# Nanobody substitutions against a Desulfobacterales transglycosylase SLT domain-containing protein

The target is a transglycosylase SLT domain-containing protein from Desulfobacterales, and the binder is a nanobody; residues are numbered sequentially along each chain.

Target sequence: MPFYYPQFKDLISQTLKSMELYSESAVNLLLGTAAQESGFGTYIRQIRGPARGVFQCEPATELDIWDNYLRYKLELADRILRVTGVKHPSATHLETHLDYQIALCRVHYLRVKASLPAADDIPGLAAYWKRHYNTALGAGTVDQFIDNYRKYCTTP

Starting nanobody sequence: QVQLVESGGGLVQAGGSLRLSCAASGFTSDRNIYHWYRQAPGKEREWVAAIFGGSGIAHYADSVKGRFTISRDNAKNTVYLQMNSLKPEDTAVYYCNVEIIERGGDATEYWGQGTQVTVSS

Predicted complex (target, then binder):
Amino acid sequence: MPFYYPQFKDLISQTLKSMELYSESAVNLLLGTAAQESGFGTYIRQIRGPARGVFQCEPATELDIWDNYLRYKLELADRILRVTGVKHPSATHLETHLDYQIALCRVHYLRVKASLPAADDIPGLAAYWKRHYNTALGAGTVDQFIDNYRKYCTTP
Amino acid sequence: QVQLVESGGGLVQAGGSLRLSCAASGFTSDRNIYHWYRQAPGKEREWVAAIFGGSGIAHYADSVKGRFTISRDNAKNTVYLQMNSLKPEDTAVYYCNVEIIERGGDATEYWGQGTQVTVSS
């Protein structure tokens, strides 16, 4: 069962505000990413692959974020642990802690120097996801992202 | 074949110190996170500390902050837990765990067999 959109949007918003990384653009990008990557929370683990959670983050990506980015951002690193209730990074938390999944997805995009598209620019958000999250190794398309965003990110 | 072998456990009086060692073999990459866990009789296993193999950044459970220090010797492929100011409630079997990033980006956990720490009052 996919998430109920208003509640998931609120959770993303609260988590990003607590991390001091909130914008409407970031919220909509994460909503679309979850819609595309996991069918808006329909599943939390890739079958026959390493991706985990509603944003389909790989354990290797989690480790890279901590070892090669957050090691230089100690206040942000501490804030993530406090906000999410996670006591230490672990691939297990990519499946069990939704706030942690949100936090890491946001940081993954934060590492990208390019500015976020406008919050209402759904095709722009889709292109941003394709270029910086899904990349050349992913099978997903900009059109799929847009279709999934419109499917799930609406009041039932 | 990944193997973790703990050592350094024993009997110690309250207020004393012990150093646990975890000798690791069967992998060469530093794309990993080591953990110490502990389990007292009749209780669920409790996370104690973690250290990143690459950066060396450490994290601690609130119950041990300021008393325990996790460290790694890359040359010996060994992780340590220095336990100071020990209390009777620290009595447990201590387990070493490593989470290793495999080819393809997945993580696999490996466990040692544990070493007993007993803190007498």
């Amino acid at each position: 069962m996919p998430f109920y959109y208003p509640q998931f949007k609120d959770l993303i918003s609260q988590t990003l505000k607590s991390m001091e990384l909130y914008s409407e653009s970031a919220v909509n990008l994460l909503l679309g990413t979850a819609a595309q990557e996991s069918g808006f929370g329909t599943y939390i683990r890739q079958i026959r692959g390493p991706a985990r959670g509603v944003f389909q983050c790989e354990p290797a990506t989690e480790l890279d974020i901590w070892d090669n980015y957050l090691r230089y951002k100690l206040e942000l690193a501490d804030r993530i642990l406090r906000v999410t209730g996670v006591k230490h990074p672990s691939a297990t938390h990519l499946e069990t802690h939704l706030d942690y999944q949100i936090a890491l997805c946001r940081v993954h995009y934060l590492r990208v120097k390019a500015s976020l598209p406008a919050a209402d620019d759904i095709p722009g958000l889709a292109a941003y996801w394709k270029r910086h999250y899904n990349t050349a190794l992913g099978a997903g398309t900009v059109d799929q992202f847009i279709d999934n965003y419109r499917k799930y990110c609406t009041t039932p | 074949q990944v193997q973790l072998v703990e050592s350094g456990g024993g009997l110690v009086q309250a207020g004393g110190s012990l150093r646990l060692s975890c000798a690791a073999s069967g992998f060469t990459s530093d794309r990993n996170i080591y953990h110490w866990y502990r389990q007292a009789p009749g209780k669920e296993r409790e996370w104690v500390a973690a250290i990143f193999g690459g950066s060396g950044i450490a994290h601690y459970a609130d119950s041990v902050k300021g008393r325990f220090t996790i460290s790694r010797d890359n040359a010996k492929n060994t992780v340590y837990l220095q336990m100071n100011s020990l209390k009777p409630e620290d009595t447990a079997v201590y387990y070493c765990n490593v989470e290793i990033i495999e080819r393809g980006g997945d993580a696999t956990e490996y466990w040692g067999q544990g070493t007993q720490v007993t803190v007498s009052s």

Every structure and every binding outcome described here was computed, and none was measured at the bench.

## 1. His35Lys and Ala50Thr

Where His35Lys and Ala50Thr were made together, this binder's predicted affinity slipped a long way, so the parent sequence stayed as it was. His35, in CDR1, had rested against the target's His88, and Ala50, at the start of CDR2, had only grazed the same residue. The mutant gave no reliable modelled complex, so its new contacts cannot be described. One plausible cost was charge: Lys35 brought a positive group towards a patch that already contains the target's Lys87. The two substitutions were not separated.

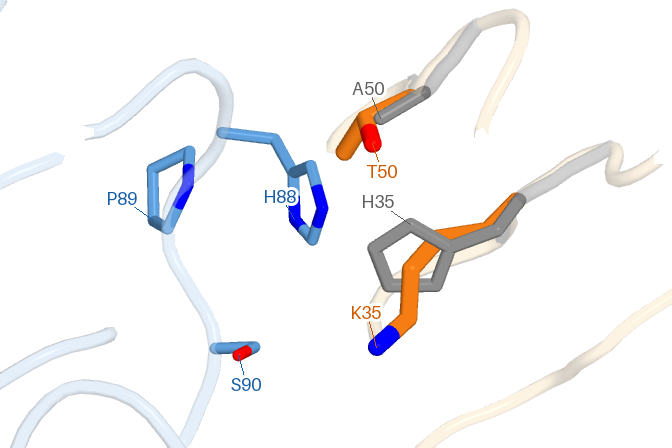
Close-up of His35Lys and Ala50Thr, with the old side chains in gray, the new ones in orange and target residues His88, Pro89 and Ser90 in blue. Only one of the repeated predictions is pictured each time, with dashes for its possible hydrogen bonds; the text follows the consensus of the predictions, so the two can differ.

## 2. Phe52Ala, Ser55Asp and Ile101Thr

Judged against the parent sequence, Phe52Ala, Ser55Asp and Ile101Thr together conferred much poorer predicted binding to the target, and none was kept. Phe52, in CDR2, had lain against the target's Trp66, Asp67 and Pro89. Ser55, also in CDR2, had hydrogen-bonded to Asp67 and touched Arg71. Ile101, in CDR3, had covered Pro59, Ala60 and Leu63. The modelled complex was again unreliable. The loss probably owed something to the greasy surface given up at positions 52 and 101, although Asp55 also placed a negative charge near the target's Asp67.

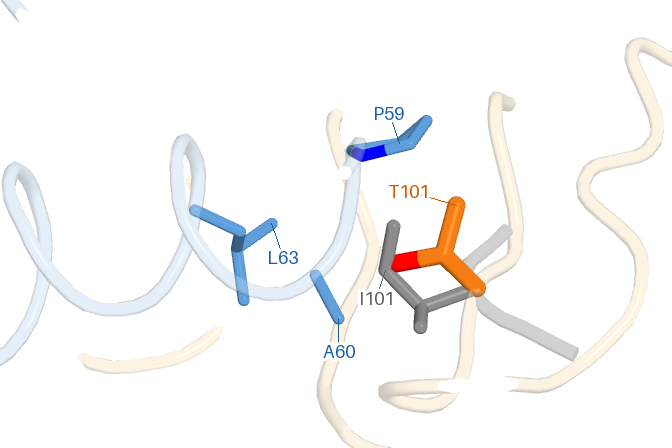
Close-up of Ile101Thr laid onto the earlier design's pose, with target residues Pro59, Ala60 and Leu63.

## 3. Phe52Trp and Ala107Tyr

The likely effect of Phe52Trp with Ala107Tyr was that binding got far weaker, according to the model, and the parent sequence was retained. Phe52 contacted the target's Trp66, Asp67 and Pro89, while Ala107, late in CDR3, sat against Pro59. Both replacements were aromatic, so greasy character was not what went missing. Both were also larger, and a reasonable inference is that at least one was hard to accommodate. With no dependable pose for the mutant, the model cannot say which.

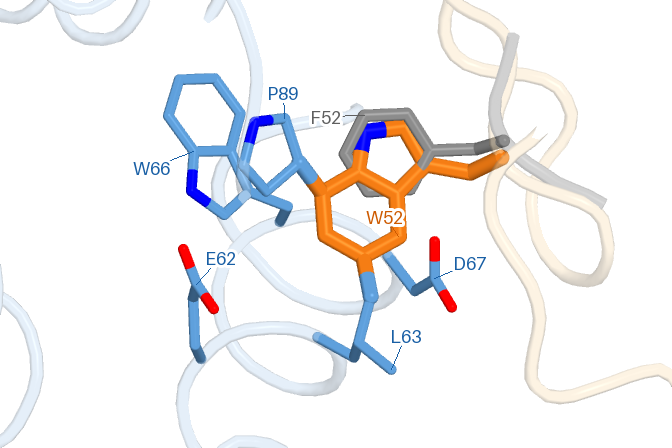
Close-up of Phe52Trp, with target residues Glu62, Leu63, Trp66, Asp67 and Pro89.

## 4. Ala50Phe, Ser55Ala and Gly105Leu

Where Ala50Phe, Ser55Ala and Gly105Leu were combined, the computed affinity dropped heavily, and the parent sequence did not change. Ala50 had only brushed the target's His88. Ser55 had supplied a hydrogen bond to Asp67 and contact with Arg71, and alanine kept none of serine's polar character. Gly105, in CDR3, had joined its backbone to that of the target's Ala60. A leucine side chain there may have crowded this close approach, but the mutant had no trustworthy pose and the three changes cannot be told apart.

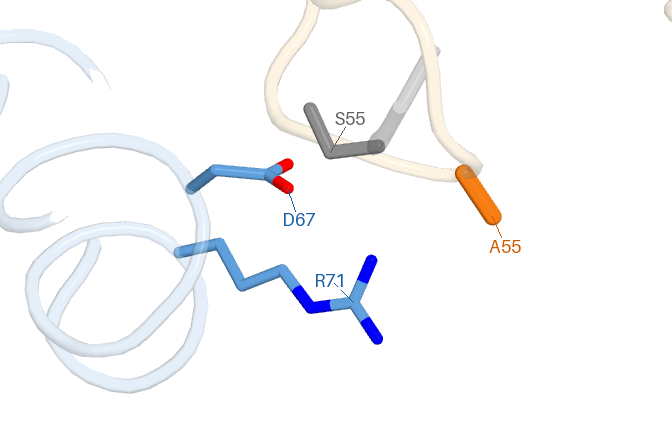
Close-up of Ser55Ala, with target residues Asp67 and Arg71.

## 5. Ala50Val, Ser55Gly and Asp106Ser

Judged against the parent sequence, the set of Ala50Val, Ser55Gly and Asp106Ser conferred strongly diminished predicted binding, and it was not carried forward. Position 50 again lay at the edge of the target's His88. Ser55 had reached Asp67 and Arg71, and glycine left no side chain to do so, which is one likely contributor. Asp106, in CDR3, had touched Pro50 and formed a salt bridge with the target's Arg52; serine is polar but uncharged, so it could not replace that bridge. No confident complex was modelled, and the blame cannot be divided.

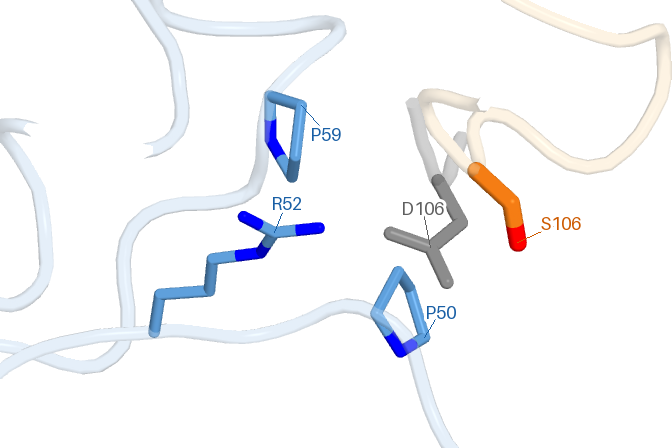
Close-up of Asp106Ser laid onto the earlier design's pose, with target residues Pro50, Arg52 and Pro59.

## 6. Asn32Phe, Ile101Ala and Gly105Pro

The likely effect of Asn32Phe, Ile101Ala and Gly105Pro was much weaker binding, by prediction, and the parent sequence stood. Asn32, in CDR1, had made only marginal contact with the target's Leu63. Ile101 had covered Pro59, Ala60 and Leu63, and Gly105 had held its backbone hydrogen bond to Ala60. Alanine at 101 is still nonpolar but much smaller, so lost greasy contact is a fair inference. Proline at 105 may have added to the damage, and the pose was too uncertain to settle the matter.

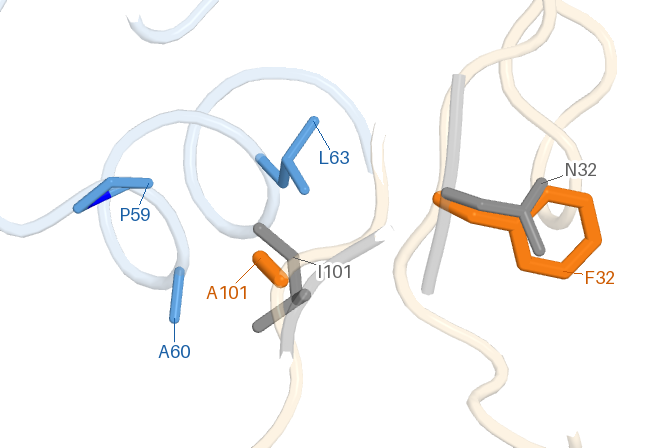
Close-up of Ile101Ala and Asn32Phe, with target residues Pro59, Ala60 and Leu63.

## 7. Gly54Lys, Ile100Leu and Gly104Asp

Where Gly54Lys, Ile100Leu and Gly104Asp were introduced, the binder's predicted affinity climbed plainly, and all three became part of the parent sequence. Gly54, in CDR2, had scarcely met the target's Asp67; Lys54 formed a hydrogen bond to Asn68. That is the clearest gain, and it suits a polar stretch of the target that a glycine could not exploit with a side chain. In CDR3, position 100 had no steady target contact before or after. Position 104 stayed marginal, near Pro50, and lost its slight contact with Glu58. Lys54 is therefore the likeliest contributor, though it was never tested alone.

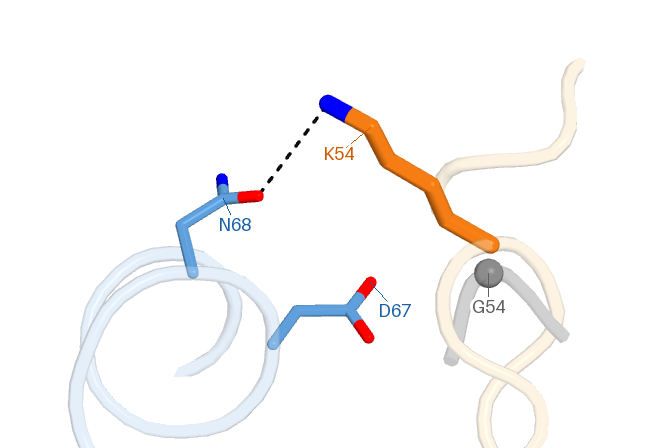
Close-up of Gly54Lys, with target residues Asp67 and Asn68.

## 8. Asn32His and Tyr34Arg

Judged against the parent sequence, Asn32His and Tyr34Arg together conferred much improved predicted binding to the target, and both were carried forward. The contacts do not explain why. His32, in CDR1, met Leu63 as lightly as Asn32 had, and position 34 had no steady target contact with either side chain. The benefit may have been indirect, but nothing in the modelled interface shows how, or which substitution mattered more.

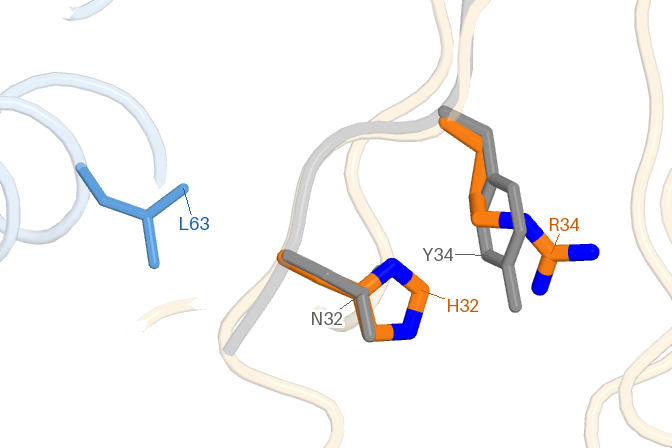
Close-up of Asn32His and Tyr34Arg, with target residue Leu63.

## 9. Ala58Pro, Ile101Val and Glu102Leu

The likely effect of Ala58Pro, Ile101Val and Glu102Leu was that binding got neither stronger nor weaker, as modelled, so the parent sequence was left alone. Val101 kept its contact with the target's Ala60 and Leu63 but gave up Pro59. Valine is slightly smaller than isoleucine and just as greasy, which probably limited the cost. Positions 58, in CDR2, and 102, in CDR3, had no steady target contact in either version. Elsewhere, the backbone of Lys54 gained a hydrogen bond to Asp67, while Glu99 came close to the like-charged Glu62.

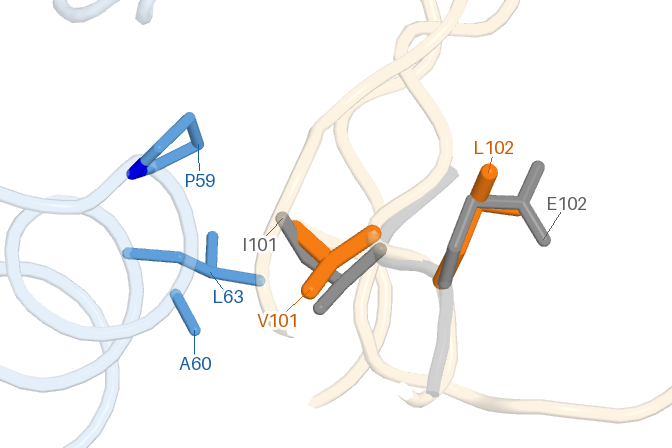
Close-up of Ile101Val and Glu102Leu, with target residues Pro59, Ala60 and Leu63.

## 10. Asp30Lys, Phe52Ile and Asp106Leu

Where Asp30Lys, Phe52Ile and Asp106Leu were made, this binder's predicted affinity was about preserved, and the parent sequence did not change. Asp30, in CDR1, had grazed the target's Asp67, and Lys30 made no steady contact. Phe52 by then touched Leu63, Trp66, Asp67 and Pro89; Ile52 kept only Trp66 and Pro89. Leu106 still met Pro50 but lost the salt bridge with Arg52, and Gly105 lost its backbone bond to Ala60. Against those losses, Ala50 settled against His88 and Ser55 against Asp67. These gains may have offset the losses, so the even result does not show that each substitution was harmless.

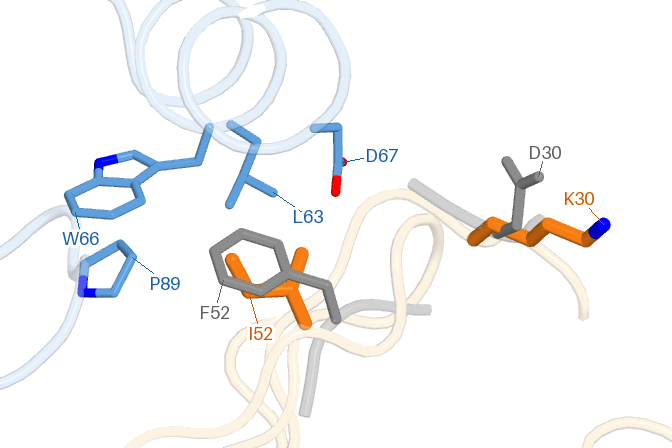
Close-up of Phe52Ile and Asp30Lys, with target residues Leu63, Trp66, Asp67 and Pro89.

## 11. Ala58Pro and Ile101Val

Judged against the parent sequence, Ala58Pro and Ile101Val conferred diminished predicted binding to the target, a plain loss, and neither was kept. Val101 again touched Ala60 and Leu63 without Pro59, and position 58 again had no steady contact. The same pair had come out even when Glu102Leu accompanied it, from the same parent sequence. Leu102 therefore seems to have offset a cost in that setting, though its lack of steady target contact leaves the reason open.

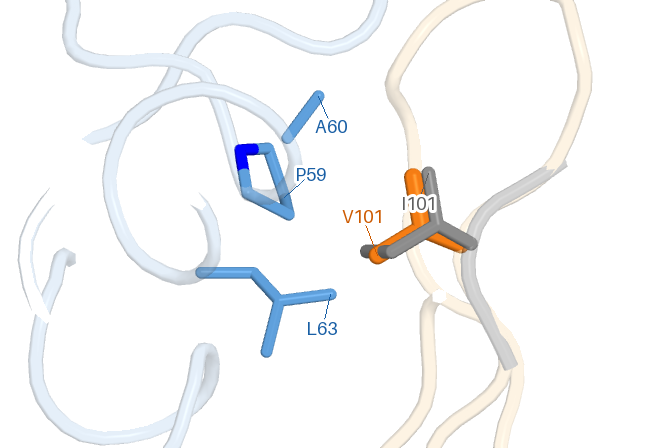
Close-up of Ile101Val, with target residues Pro59, Ala60 and Leu63.

## 12. Ile101Leu, Gly105Tyr and Asp106Leu

The likely effect of Ile101Leu, Gly105Tyr and Asp106Leu was far weaker binding, by computation, and the parent sequence remained in place. Leu101 held on to Pro59, Ala60 and Leu63, so contact there was not visibly lost. Leu106 kept Pro50 but not the salt bridge with Arg52, a loss that had been tolerated in an earlier combination. Tyr105 met Pro50 in place of glycine's backbone bond to Ala60. Bulk at position 105 is the likeliest problem, though the substitutions were not isolated. Ser55 also moved against Asp67, which evidently did not compensate.

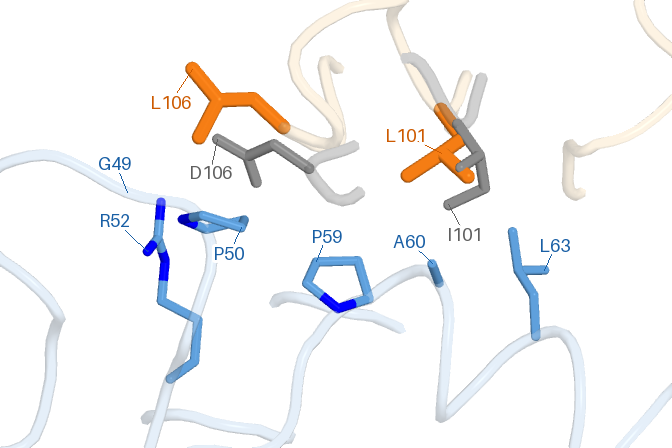
Close-up of Asp106Leu and Ile101Leu, with target residues Gly49, Pro50, Arg52, Pro59, Ala60 and Leu63.

## 13. Arg31Tyr and Ala107Leu

Where Arg31Tyr and Ala107Leu were paired, predicted affinity slipped severely, and the parent sequence was kept. Arg31, in CDR1, had lain against the target's Leu63, which Tyr31 only skimmed. Leu107 kept Pro59 and added Ala91, yet three hydrogen bonds disappeared elsewhere: Lys54 to Asn68, the Glu99 side chain to the backbone of Ala91, and the Gly105 backbone to that of Ala60. The larger side chain at 107 may have disturbed its surroundings, so that local contact was bought at the expense of better interactions. The part played by Tyr31 is unresolved.

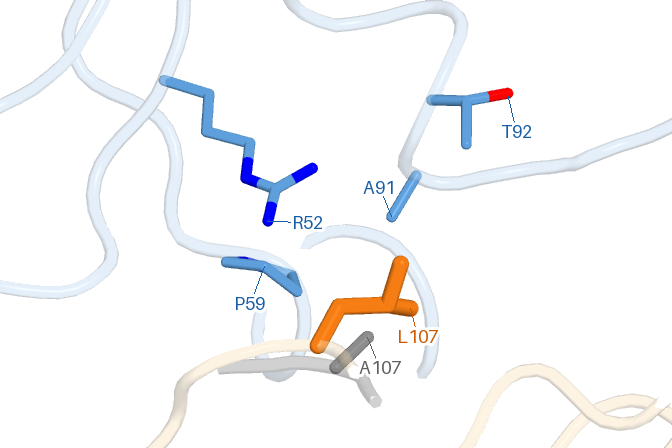
Close-up of Ala107Leu, with target residues Arg52, Pro59, Ala91 and Thr92.

## 14. Gly53Ala, Ser55Thr and Ile101Val

Judged against the parent sequence, Gly53Ala, Ser55Thr and Ile101Val conferred improved predicted binding to the target, a plain gain, and all three were carried forward. Thr55 rested against Asp67 and Arg71, but the hydrogen bonds Ser55 had made to Asp67 were gone. Val101 kept Ala60 and Leu63 and lost Pro59. Position 53, in CDR2, had no steady contact either way, Phe52 lost Asp67, and Glu99 again neared Glu62. This tally does not account for the gain. Threonine's extra nonpolar bulk beside Arg71 may have helped, but that is only an inference.

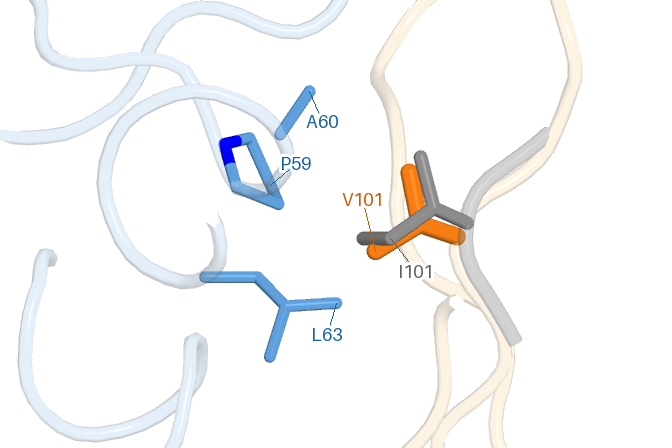
Close-up of Ile101Val, with target residues Pro59, Ala60 and Leu63.

## 15. Ile33Trp and Glu99His

The likely effect of Ile33Trp with Glu99His was that binding got much weaker, in the model's estimate, and the parent sequence was unchanged. Ile33, in CDR1, had sat against the target's Leu63. Glu99, in CDR3, had hydrogen-bonded to Ser90 and, through its side chain, to the backbone of Ala91, despite lying near the like-charged Glu62. Losing that acidic side chain probably cost more than easing the repulsion returned. The mutant had no dependable pose, and the larger Trp33 may share the blame.

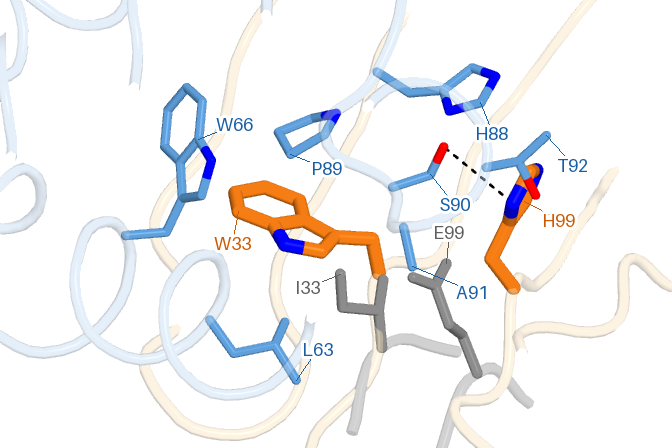
Close-up of Glu99His and Ile33Trp, with target residues Leu63, Trp66, His88, Pro89, Ser90, Ala91 and Thr92.

## The final design

The best design was the mutant carrying Gly53Ala, Ser55Thr and Ile101Val on top of the earlier gains. Against the starting nanobody it holds Asn32His, Tyr34Arg, Gly53Ala, Gly54Lys, Ser55Thr, Ile100Leu, Ile101Val and Gly104Asp, and its predicted binding is much stronger.

Final nanobody sequence: QVQLVESGGGLVQAGGSLRLSCAASGFTSDRHIRHWYRQAPGKEREWVAAIFAKTGIAHYADSVKGRFTISRDNAKNTVYLQMNSLKPEDTAVYYCNVELVERDGDATEYWGQGTQVTVSS

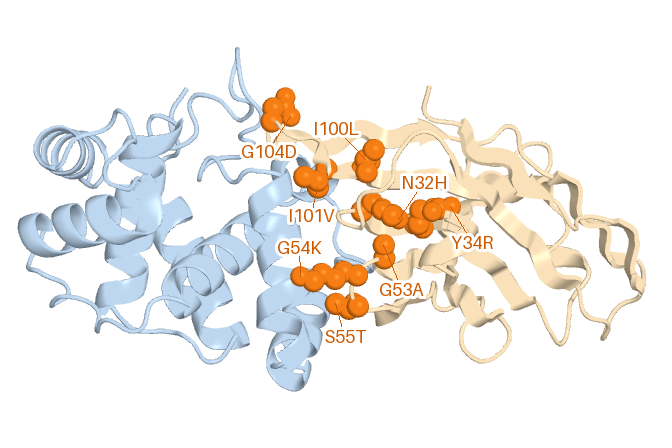
The whole final complex, with the target in pale blue, the binder in pale orange and the side chains that differ from the start as orange spheres.

## What this target wants from a binder

The predictions favor a greasy centre with polar contacts around it. Position 101 needs a medium-sized nonpolar side chain facing the target's Ala60 and Leu63: valine appeared in the best design, while alanine and threonine appeared only in mutants that fell far behind. At position 52, phenylalanine remains the safest choice against Leu63, Trp66 and Pro89. Isoleucine was tolerated in one combination; alanine and tryptophan came with large losses.

In CDR2, a lysine at 54 suits Asp67 and Asn68, and a threonine at 55 suits Asp67 and Arg71. Aspartate, alanine and glycine at 55 all occurred in poor combinations. Small is also the safer choice at 50, where threonine, phenylalanine and valine never accompanied a gain.

In CDR3, the predictions favor keeping Glu99 for Ser90 and Ala91, and Asp106 for the positive charges of Arg45 and Arg52, though leucine at 106 was once tolerated. Position 105 is best left as glycine, since leucine, proline and tyrosine all came with large losses, and position 107 is best left as alanine, since tyrosine and leucine did too. In CDR1, Ile33 and His35 are worth keeping, and His32 with Arg34 is worth adding, even though their contacts do not explain the benefit.

What to avoid is extra bulk where the backbone runs close to the target, and charge that matches its neighbours. Most substitutions were tested in groups, so these preferences are firmer for the combinations than for any single residue.